The starting design is an 86-residue minibinder that lays one of its strands alongside a strand of the target, a Rieske domain-containing protein from unclassified Gammaproteobacteria. Every structure and every change in binding described here comes from prediction, not measurement.

Target sequence: MLNKDTTNGFIHLCSIEEISDPGSKEFSWEGMSWPMSFFVVRSGYSVYGYLNSCPHAGHPLNLQKDDFLTNDYSLIQCQSHGARFKISNGLCVFGPCVGAVLQSIPLGEVNGKISVEISDLKKAFNALI

Starting binder sequence: QKKRKKVNIMGYDFYIEKLDDNTARLSAEEENLDKDKPDLMVRLLDDGDAFVSFNLNDKYSDKLSDEELKELKDRMVEAIIEFLKQ

Predicted complex (target, then binder):
Amino acid sequence: MLNKDTTNGFIHLCSIEEISDPGSKEFSWEGMSWPMSFFVVRSGYSVYGYLNSCPHAGHPLNLQKDDFLTNDYSLIQCQSHGARFKISNGLCVFGPCVGAVLQSIPLGEVNGKISVEISDLKKAFNALI
Amino acid sequence: QKKRKKVNIMGYDFYIEKLDDNTARLSAEEENLDKDKPDLMVRLLDDGDAFVSFNLNDKYSDKLSDEELKELKDRMVEAIIEFLKQ
């Protein structure tokens, strides 16, 4: 993800149409001393944002770019250890960390683009550590 | 001073309140505004765009199709923008 989209304290990601329904898309932000990886999941007209850090071990959930869902697209899946999470709230419902929750990122929309406030990204990262 | 306006959109009542000159929010339930959990918030930006965040409310989200939810969201945004111009 490019820093040039950080005007007015927002990072502008993509339009909802650029994400398959259901589907997911990975982003990174380099405004910290360390790149922050996060992803968006689309389900119908809803979008949900999460840090790309599995609560079991802290590693990224995905082995392939943009690949965050189970084969039937019903759950978010960590490909390292098989944990599965509800799309709408990030709650782990299967695998080694049942009951743990993905760190969510509040999302909004600006002129048709899914967007996130930089302060919300920073809050999400700080809550992880 | 907080001032809430009640509006009806697609058969549902909503309460709109202003947070500042460029920001307002609404909910189908006044209690959600009291708890800082609005169904939708709009913040007008310097370039004429708006930042719109929303959180579906079970009062209508379980009863409407995706197309109806999109229409409801668009009308909520219109209602807030009109409210901010007053």

The binder's Val52, on strand 5, pairs backbone to backbone with target Glu109. Nearby, binder Leu45, Asp49 and Phe51 cover a patch around target Phe10 and Val110, and binder Arg43 forms a salt bridge with target Glu117. Binder Phe54 and the helix 3 residues Lys70 and Lys73 gather around target Tyr45, while binder Asp66 lies near target Asp21. All changes are to the binder, and each trial builds on the running best, initially this design.

Trial 1 makes Asp49→Ser, Val52→Pro and Lys73→Arg. Asp49 rests on target Val110, Val52 pairs with Glu109, and Lys73 reaches both Tyr45 and Glu109. Carrying these changes, the binder is predicted to bind far worse than the running best. No reliable pose emerges. Proline has no backbone NH to donate, so broken strand pairing is a plausible cause, though the other changes may contribute.

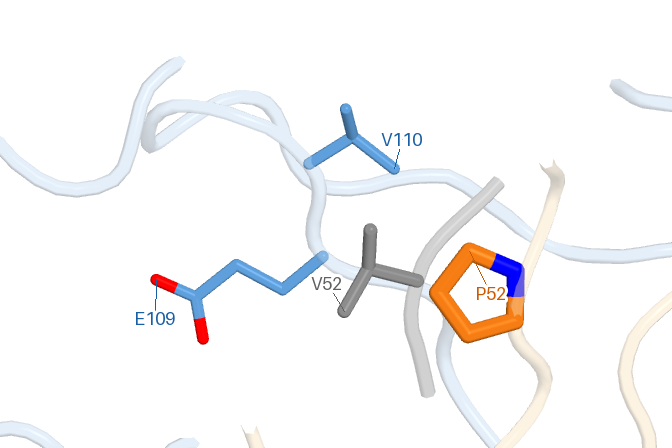
Val52→Pro beside target Glu109 and Val110, with the old side chain gray, the new one orange and target residues blue. Only one of the repeated predictions is pictured each time, with dashes for its possible hydrogen bonds; the description keeps to bonds found in a majority of the models.

Trial 2 combines Ala50→Pro, Asn55→Gln and Asp66→Leu. Ala50 only grazes target residues 109 to 111, Asn55 has no lasting contact, and Asp66 faces the like charge of Asp21. Relative to the running best, the changes make the predicted interaction stronger, and all are kept. Gln55 now lies against target Tyr48 and Leu66 against Gly44 and Tyr45, while Pro50 stays peripheral. Binder Phe54 and Leu56 gain backbone hydrogen bonds to target Ser46, though Asp49 and Lys73 lose some packing. Trading charge repulsion for a nonpolar contact probably helps, as may glutamine's longer reach.

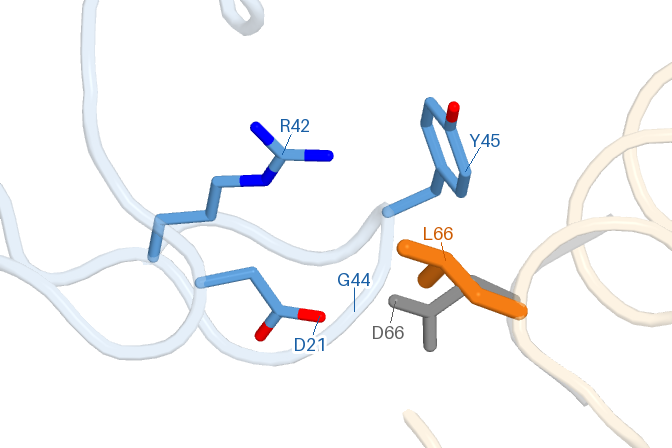
Asp66→Leu near target Asp21, Arg42, Gly44 and Tyr45, with the old binder laid onto the new pose.

Trial 3 tries Val52→Ile, Ser53→Arg and Phe54→Leu. Val52 holds the strand pairing, Ser53 brushes target Leu107 and Gly108, and Phe54 contacts Tyr45 and Ser46. This variant is predicted to bind more strongly, and it becomes the running best. Ile52 preserves the pairing, and Leu54 stays on target Tyr45 but loses the Ser46 bond. Arg53 adds a hydrogen bond to the backbone of target Leu107 and a salt bridge with Asp120, a plausible source of the gain.

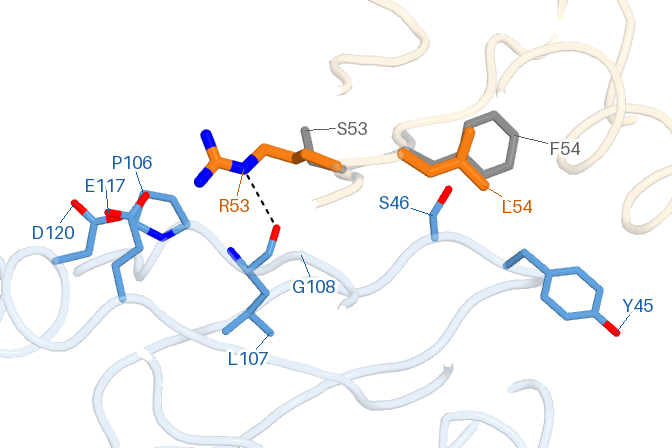
Ser53→Arg and Phe54→Leu among target Tyr45, Ser46, Leu107 and Asp120.

Trial 4 introduces Phe51→Ile, Leu69→Thr and Lys70→Glu. Phe51 covers target Phe10, Gly108 and Val110, while Lys70 leans on Tyr45 and Leu69 just reaches it. For this variant, we'd expect binding far weaker than the running best's. It has no convincing pose. Isoleucine may fill the patch less well than a flat ring, and glutamate brings negative charge toward an already acidic surface.

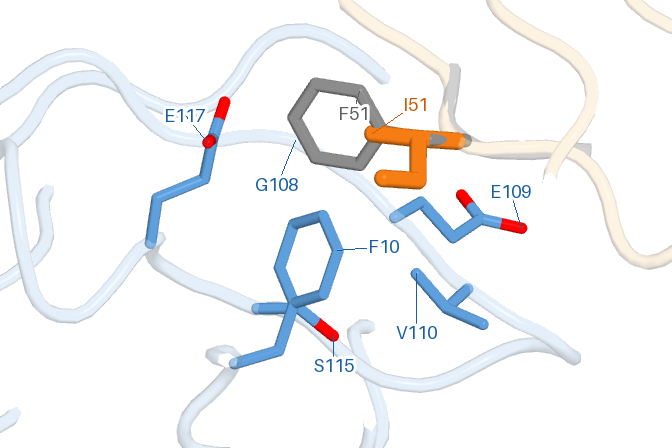
Phe51→Ile near target Phe10, Gly108 and Val110, laid onto the earlier pose.

Trial 5 makes Arg53→Lys, Lys70→Ile and Lys73→His. Arg53 bonds to target Leu107 and Asp120, Lys70 rests on Tyr45, and Lys73 pairs with Glu109. Carrying these, the binder is expected to bind much worse. Its placement is uncertain, so the cause is too. Histidine is shorter than lysine and mostly neutral, which could cost the salt bridge to target Glu109.

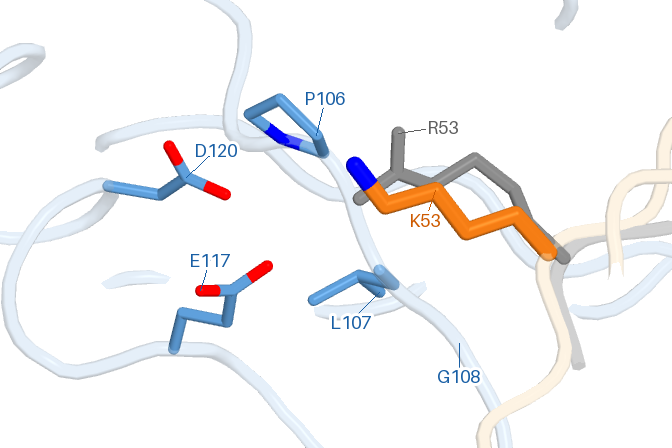
Arg53→Lys near target Leu107 and Asp120, laid onto the earlier pose.

Trial 6 brings Arg53→Glu, Leu54→Lys and Gln55→Asn. Arg53 holds target Leu107 and Asp120, Leu54 sits on Tyr45, and Gln55 hydrogen-bonds to Tyr48 and the Val47 backbone. Relative to the running best, the modelled interaction is far weaker. Glu53 now confronts target Asp120 with a like charge, and neither Lys54 nor Asn55 keeps a stable contact. The losses along this whole stretch probably add up.

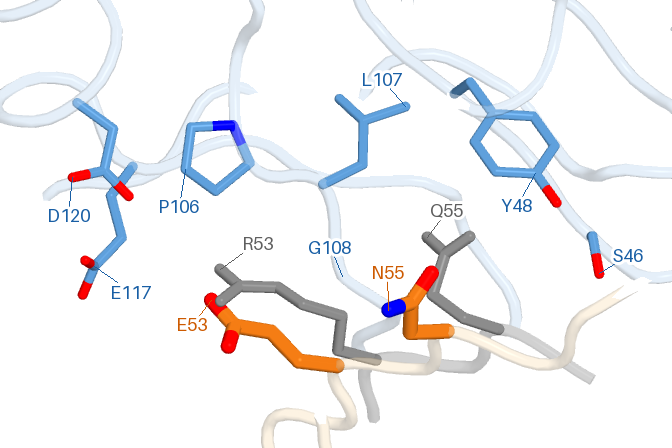
Arg53→Glu and Gln55→Asn near target Tyr48, Leu107 and Asp120.

Trial 7 tests Leu45→Trp, Asp47→Ser and Ile52→His. Binder Leu45 nestles against target Phe10 and Val110, Asp47 hydrogen-bonds to Asn8, and Ile52 pairs with Glu109. The variant is predicted to bind far less strongly, and no dependable complex is found. Tryptophan may be too bulky for the patch, and histidine favors a strand less than isoleucine does.

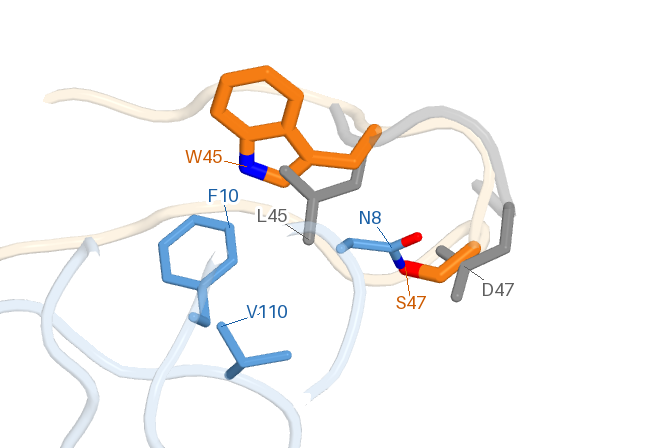
Leu45→Trp and Asp47→Ser near target Asn8, Phe10 and Val110, laid onto the earlier pose.

Trial 8 makes Leu45→Met, Leu56→Ala and Leu66→Ala. These leucines contact, respectively, target Phe10 and Val110, Ser46 through a backbone bond, and Gly44 and Tyr45. We'd expect binding to be much weaker than the running best's. The binder finds no clear pose. Alanine at 66 is likely too short to reach target Tyr45, and flexible methionine may fit its patch less snugly.

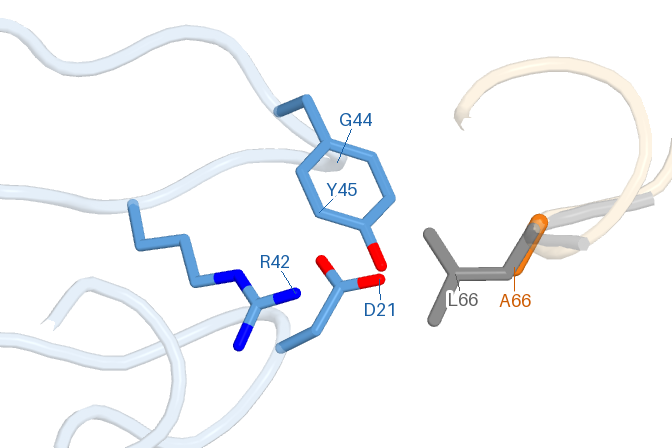
Leu66→Ala near target Asp21, Gly44 and Tyr45, laid onto the earlier pose.

Trial 9 combines Arg53→His, Gln55→Leu and Leu69→Gly. Arg53 bonds to target Leu107 and Asp120, Gln55 bonds to Val47 and Tyr48, and Leu69 skims Tyr45. With these changes, the binder is predicted to bind worse. The pose shifts, moving binder Leu54 from target Tyr45 to Leu107. His53 and Gly69 make only glancing contact, and Leu55 makes none that lasts. Leucine's side chain cannot replace glutamine's hydrogen bonds, which may help explain the slip.

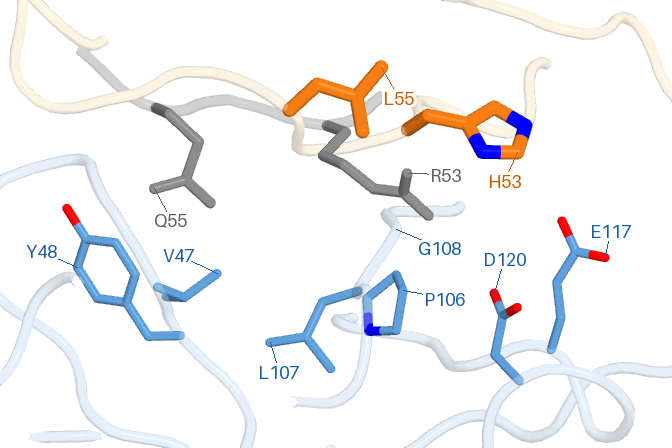
Arg53→His and Gln55→Leu near target Val47, Tyr48, Leu107 and Asp120.

Trial 10 pairs Arg53→Gln with Phe83→Ile. Arg53 engages target Asp120 and the Leu107 backbone, while Phe83, on helix 3, has no steady partner on the target. Relative to the running best, the pair strengthens the predicted interaction, and both changes carry forward. Gln53 keeps the Leu107 bond without the salt bridge, and binder Leu54 regains the backbone bond to target Ser46. The salt bridge thus appears dispensable. Ile83 stays off the interface, so any effect it has is presumably indirect.

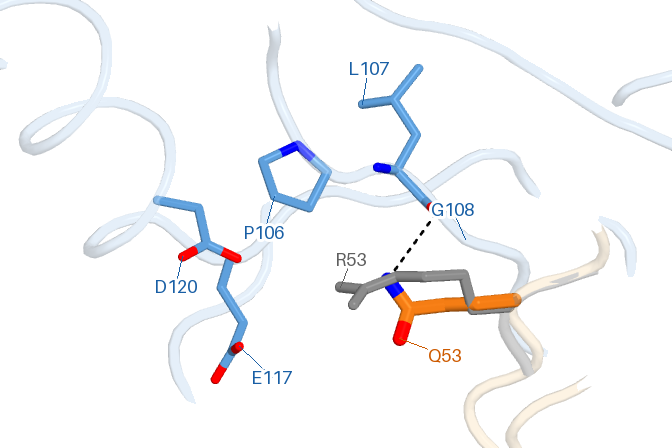
Arg53→Gln near target Leu107, Glu117 and Asp120.

Trial 11 makes Ile52→Arg, Leu54→Tyr and Leu66→Gly. Ile52 pairs with target Glu109, Leu54 contacts Tyr45 and Ser46, and Leu66 lies against Asp21, Gly44 and Tyr45. This variant is expected to bind far less strongly. No trustworthy pose results. Glycine removes the side chain at 66 and tends to loosen a helix, making it one suspect.

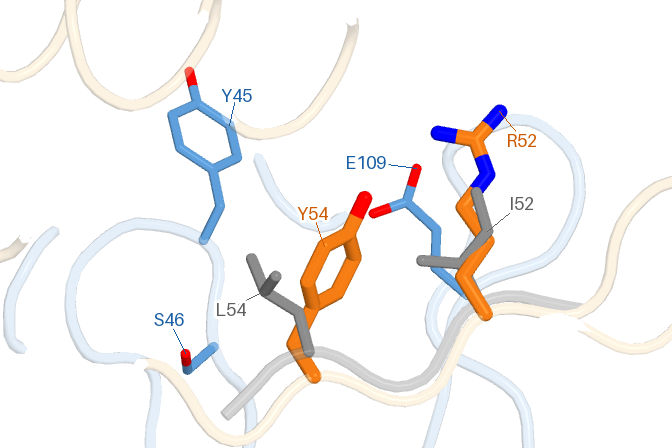
Leu54→Tyr and Ile52→Arg near target Tyr45, Ser46 and Glu109, laid onto the earlier pose.

Trial 12 tries Leu45→Arg and Phe51→Met. Both original residues press on target Phe10 and Val110, and Phe51 also covers Gly108. Here we'd expect binding far weaker than the running best's. The complex cannot be placed with confidence. Putting a charge on this nonpolar patch while removing the aromatic ring probably undermines its packing.

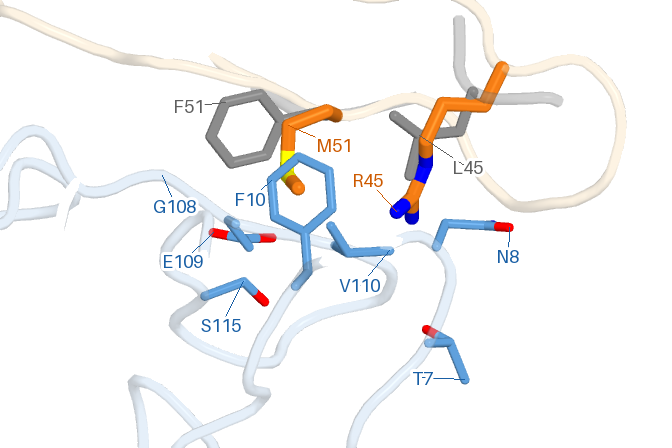
Phe51→Met and Leu45→Arg near target Phe10, Gly108 and Val110, laid onto the earlier pose.

Trial 13 makes Arg43→Lys and Gln53→Arg. Arg43 forms the salt bridge with target Glu117, and Gln53 bonds to the Leu107 backbone. Carrying both, the binder is expected to bind worse. Lys43 has no lasting contact, and Arg53 now merely rests on target Leu107. Positive charge alone seems insufficient at 43, perhaps because lysine lacks arginine's reach and broad hydrogen-bonding tip.

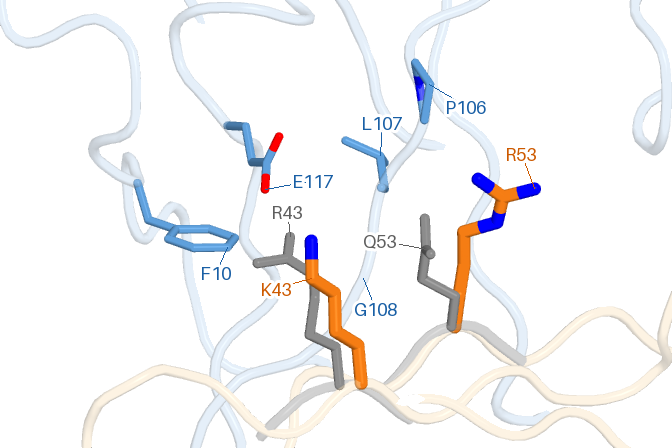
Gln53→Arg and Arg43→Lys near target Phe10, Leu107 and Glu117.

Trial 14 introduces Asp47→Ala and Leu54→Asn. Binder Asp47 now only brushes target Asn8, whereas Leu54 sits on Tyr45 and bonds to Ser46. Relative to the running best, the computed interaction is far weaker, with no settled pose. Small, polar asparagine is probably a poor partner for the tyrosine ring, though losing Asp47 could also unsettle the binder's loop.

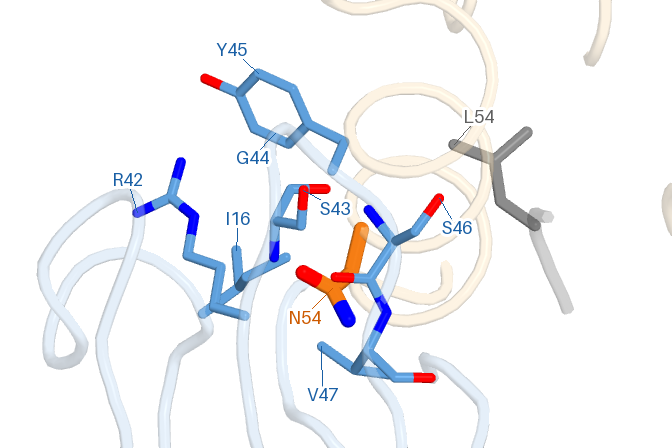
Leu54→Asn near target Tyr45 and Ser46, laid onto the earlier pose.

Trial 15 pairs Leu54→Lys with Leu69→Met. Leu54 contacts target Tyr45 and Ser46, and Leu69 grazes Gly44 and Tyr45. The variant is predicted to bind much less strongly. Lys54 hydrogen-bonds to the backbone of target Tyr45 but gives up the packing and the Ser46 bond, and binder Gln55 no longer lies against Tyr48. Met69 does settle on target Tyr45, apparently without making up for those losses.

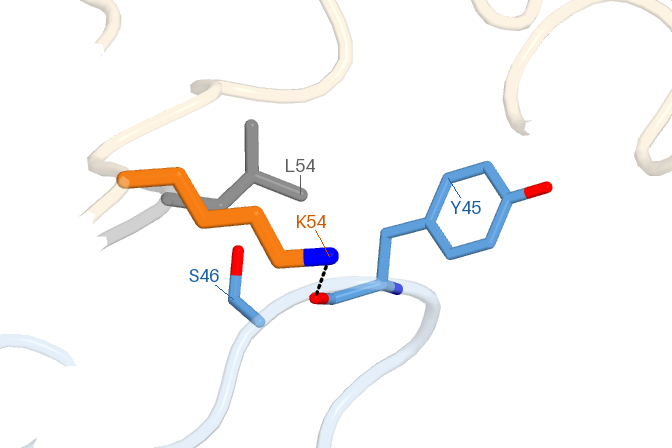
Leu54→Lys beside target Tyr45 and Ser46.

Trial 16 makes Arg43→Gln and Leu54→Tyr. Arg43 pairs with target Glu117, and Leu54 contacts Tyr45 and Ser46. We'd expect binding to be weaker than the running best's. Neutral Gln43 finds no stable partner. Tyr54 packs against target Tyr45 and bonds to its backbone, but the Ser46 bond disappears and binder Lys73 leaves the ring. Either the missing salt bridge or crowding around target Tyr45 could be responsible.

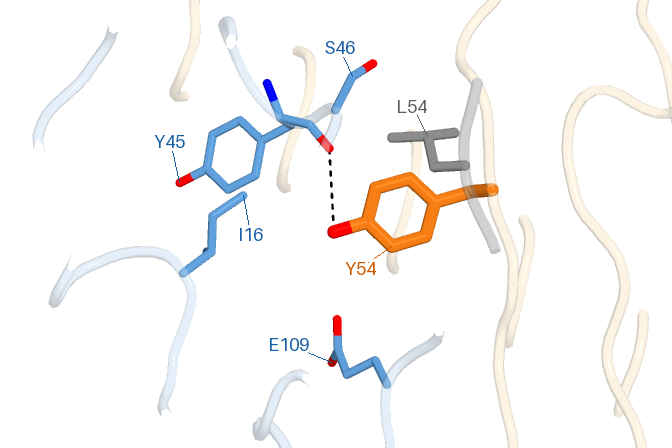
Leu54→Tyr near target Ile16, Tyr45, Ser46 and Glu109.

Trial 17 combines Pro50→Gln, Phe51→His and Leu66→Ile. Pro50 skims target Glu109 and Val110, Phe51 covers Phe10, Gly108 and Val110, and Leu66 meets Asp21, Gly44 and Tyr45. Carrying these, the binder is predicted to bind far worse, and it lacks a credible pose. Histidine retains a ring, but a smaller, more polar one that may suit the patch poorly.

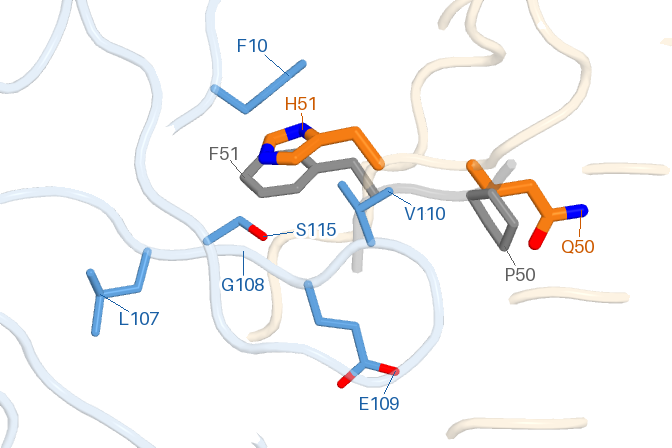
Phe51→His and Pro50→Gln near target Phe10, Glu109 and Val110, laid onto the earlier pose.

Trial 18 makes Phe51→Met, Lys70→Ser and Lys73→Glu. Phe51 covers the patch at target Phe10, both lysines lean on Tyr45, and Lys73 also pairs with Glu109. Relative to the running best, the predicted interaction is much weaker. No pose is well supported. Glu73 would likely repel target Glu109, while the other changes remove an aromatic ring and a long packing side chain.

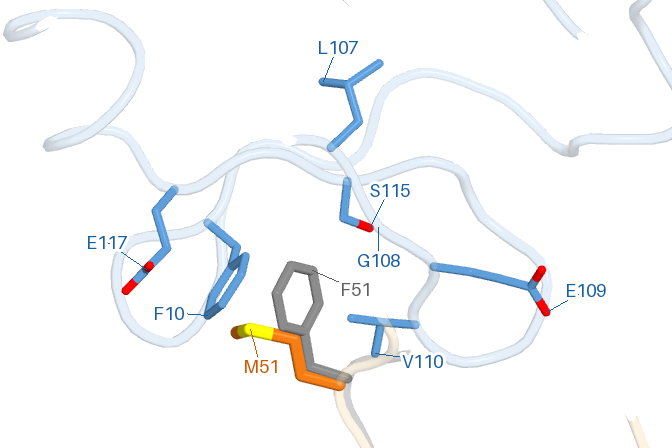
Phe51→Met near target Phe10, Gly108 and Val110, laid onto the earlier pose.

The best design overall is the one from trial 10, carrying Ala50→Pro, Val52→Ile, Ser53→Gln, Phe54→Leu, Asn55→Gln, Asp66→Leu and Phe83→Ile. It is predicted to bind far better than the start, with a confidently modelled interface.

Final binder sequence: QKKRKKVNIMGYDFYIEKLDDNTARLSAEEENLDKDKPDLMVRLLDDGDPFIQLQLNDKYSDKLSLEELKELKDRMVEAIIEILKQ

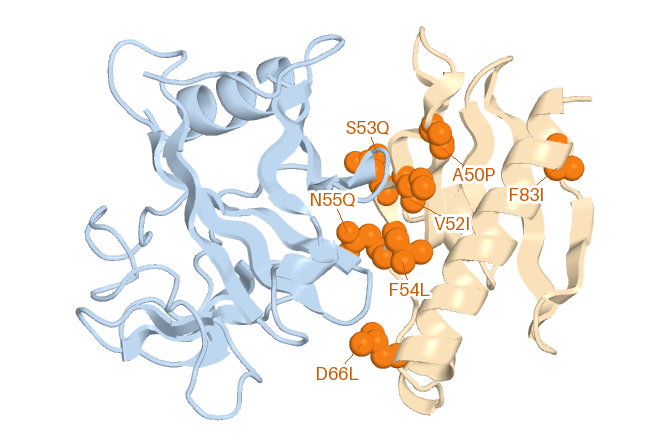
The final complex, with the target pale blue, the binder pale orange and side chains that differ from the start as orange spheres.

Because changes always came in groups, each position's preference is an inference. The predictions favor a binder strand that pairs with target Glu109 through a strand-forming residue such as Ile52, with nonpolar packing on either side. Binder Leu45 and Phe51 cover target Phe10 and Val110, and every variant replacing either lost its pose. Around target Tyr45, the favored partners are leucines at binder positions 54 and 66 and the long lysines at 70 and 73.

Among polar contacts, the predictions favor binder Arg43 for target Glu117, Lys73 for target Glu109, and glutamines at 53 and 55 to reach the target's Leu107 backbone and its Val47 and Tyr48. They argue against acidic side chains facing target Asp21, Glu109 or Asp120, proline at binder position 52, charged or small polar residues at 54, and shrinking the side chain at 66.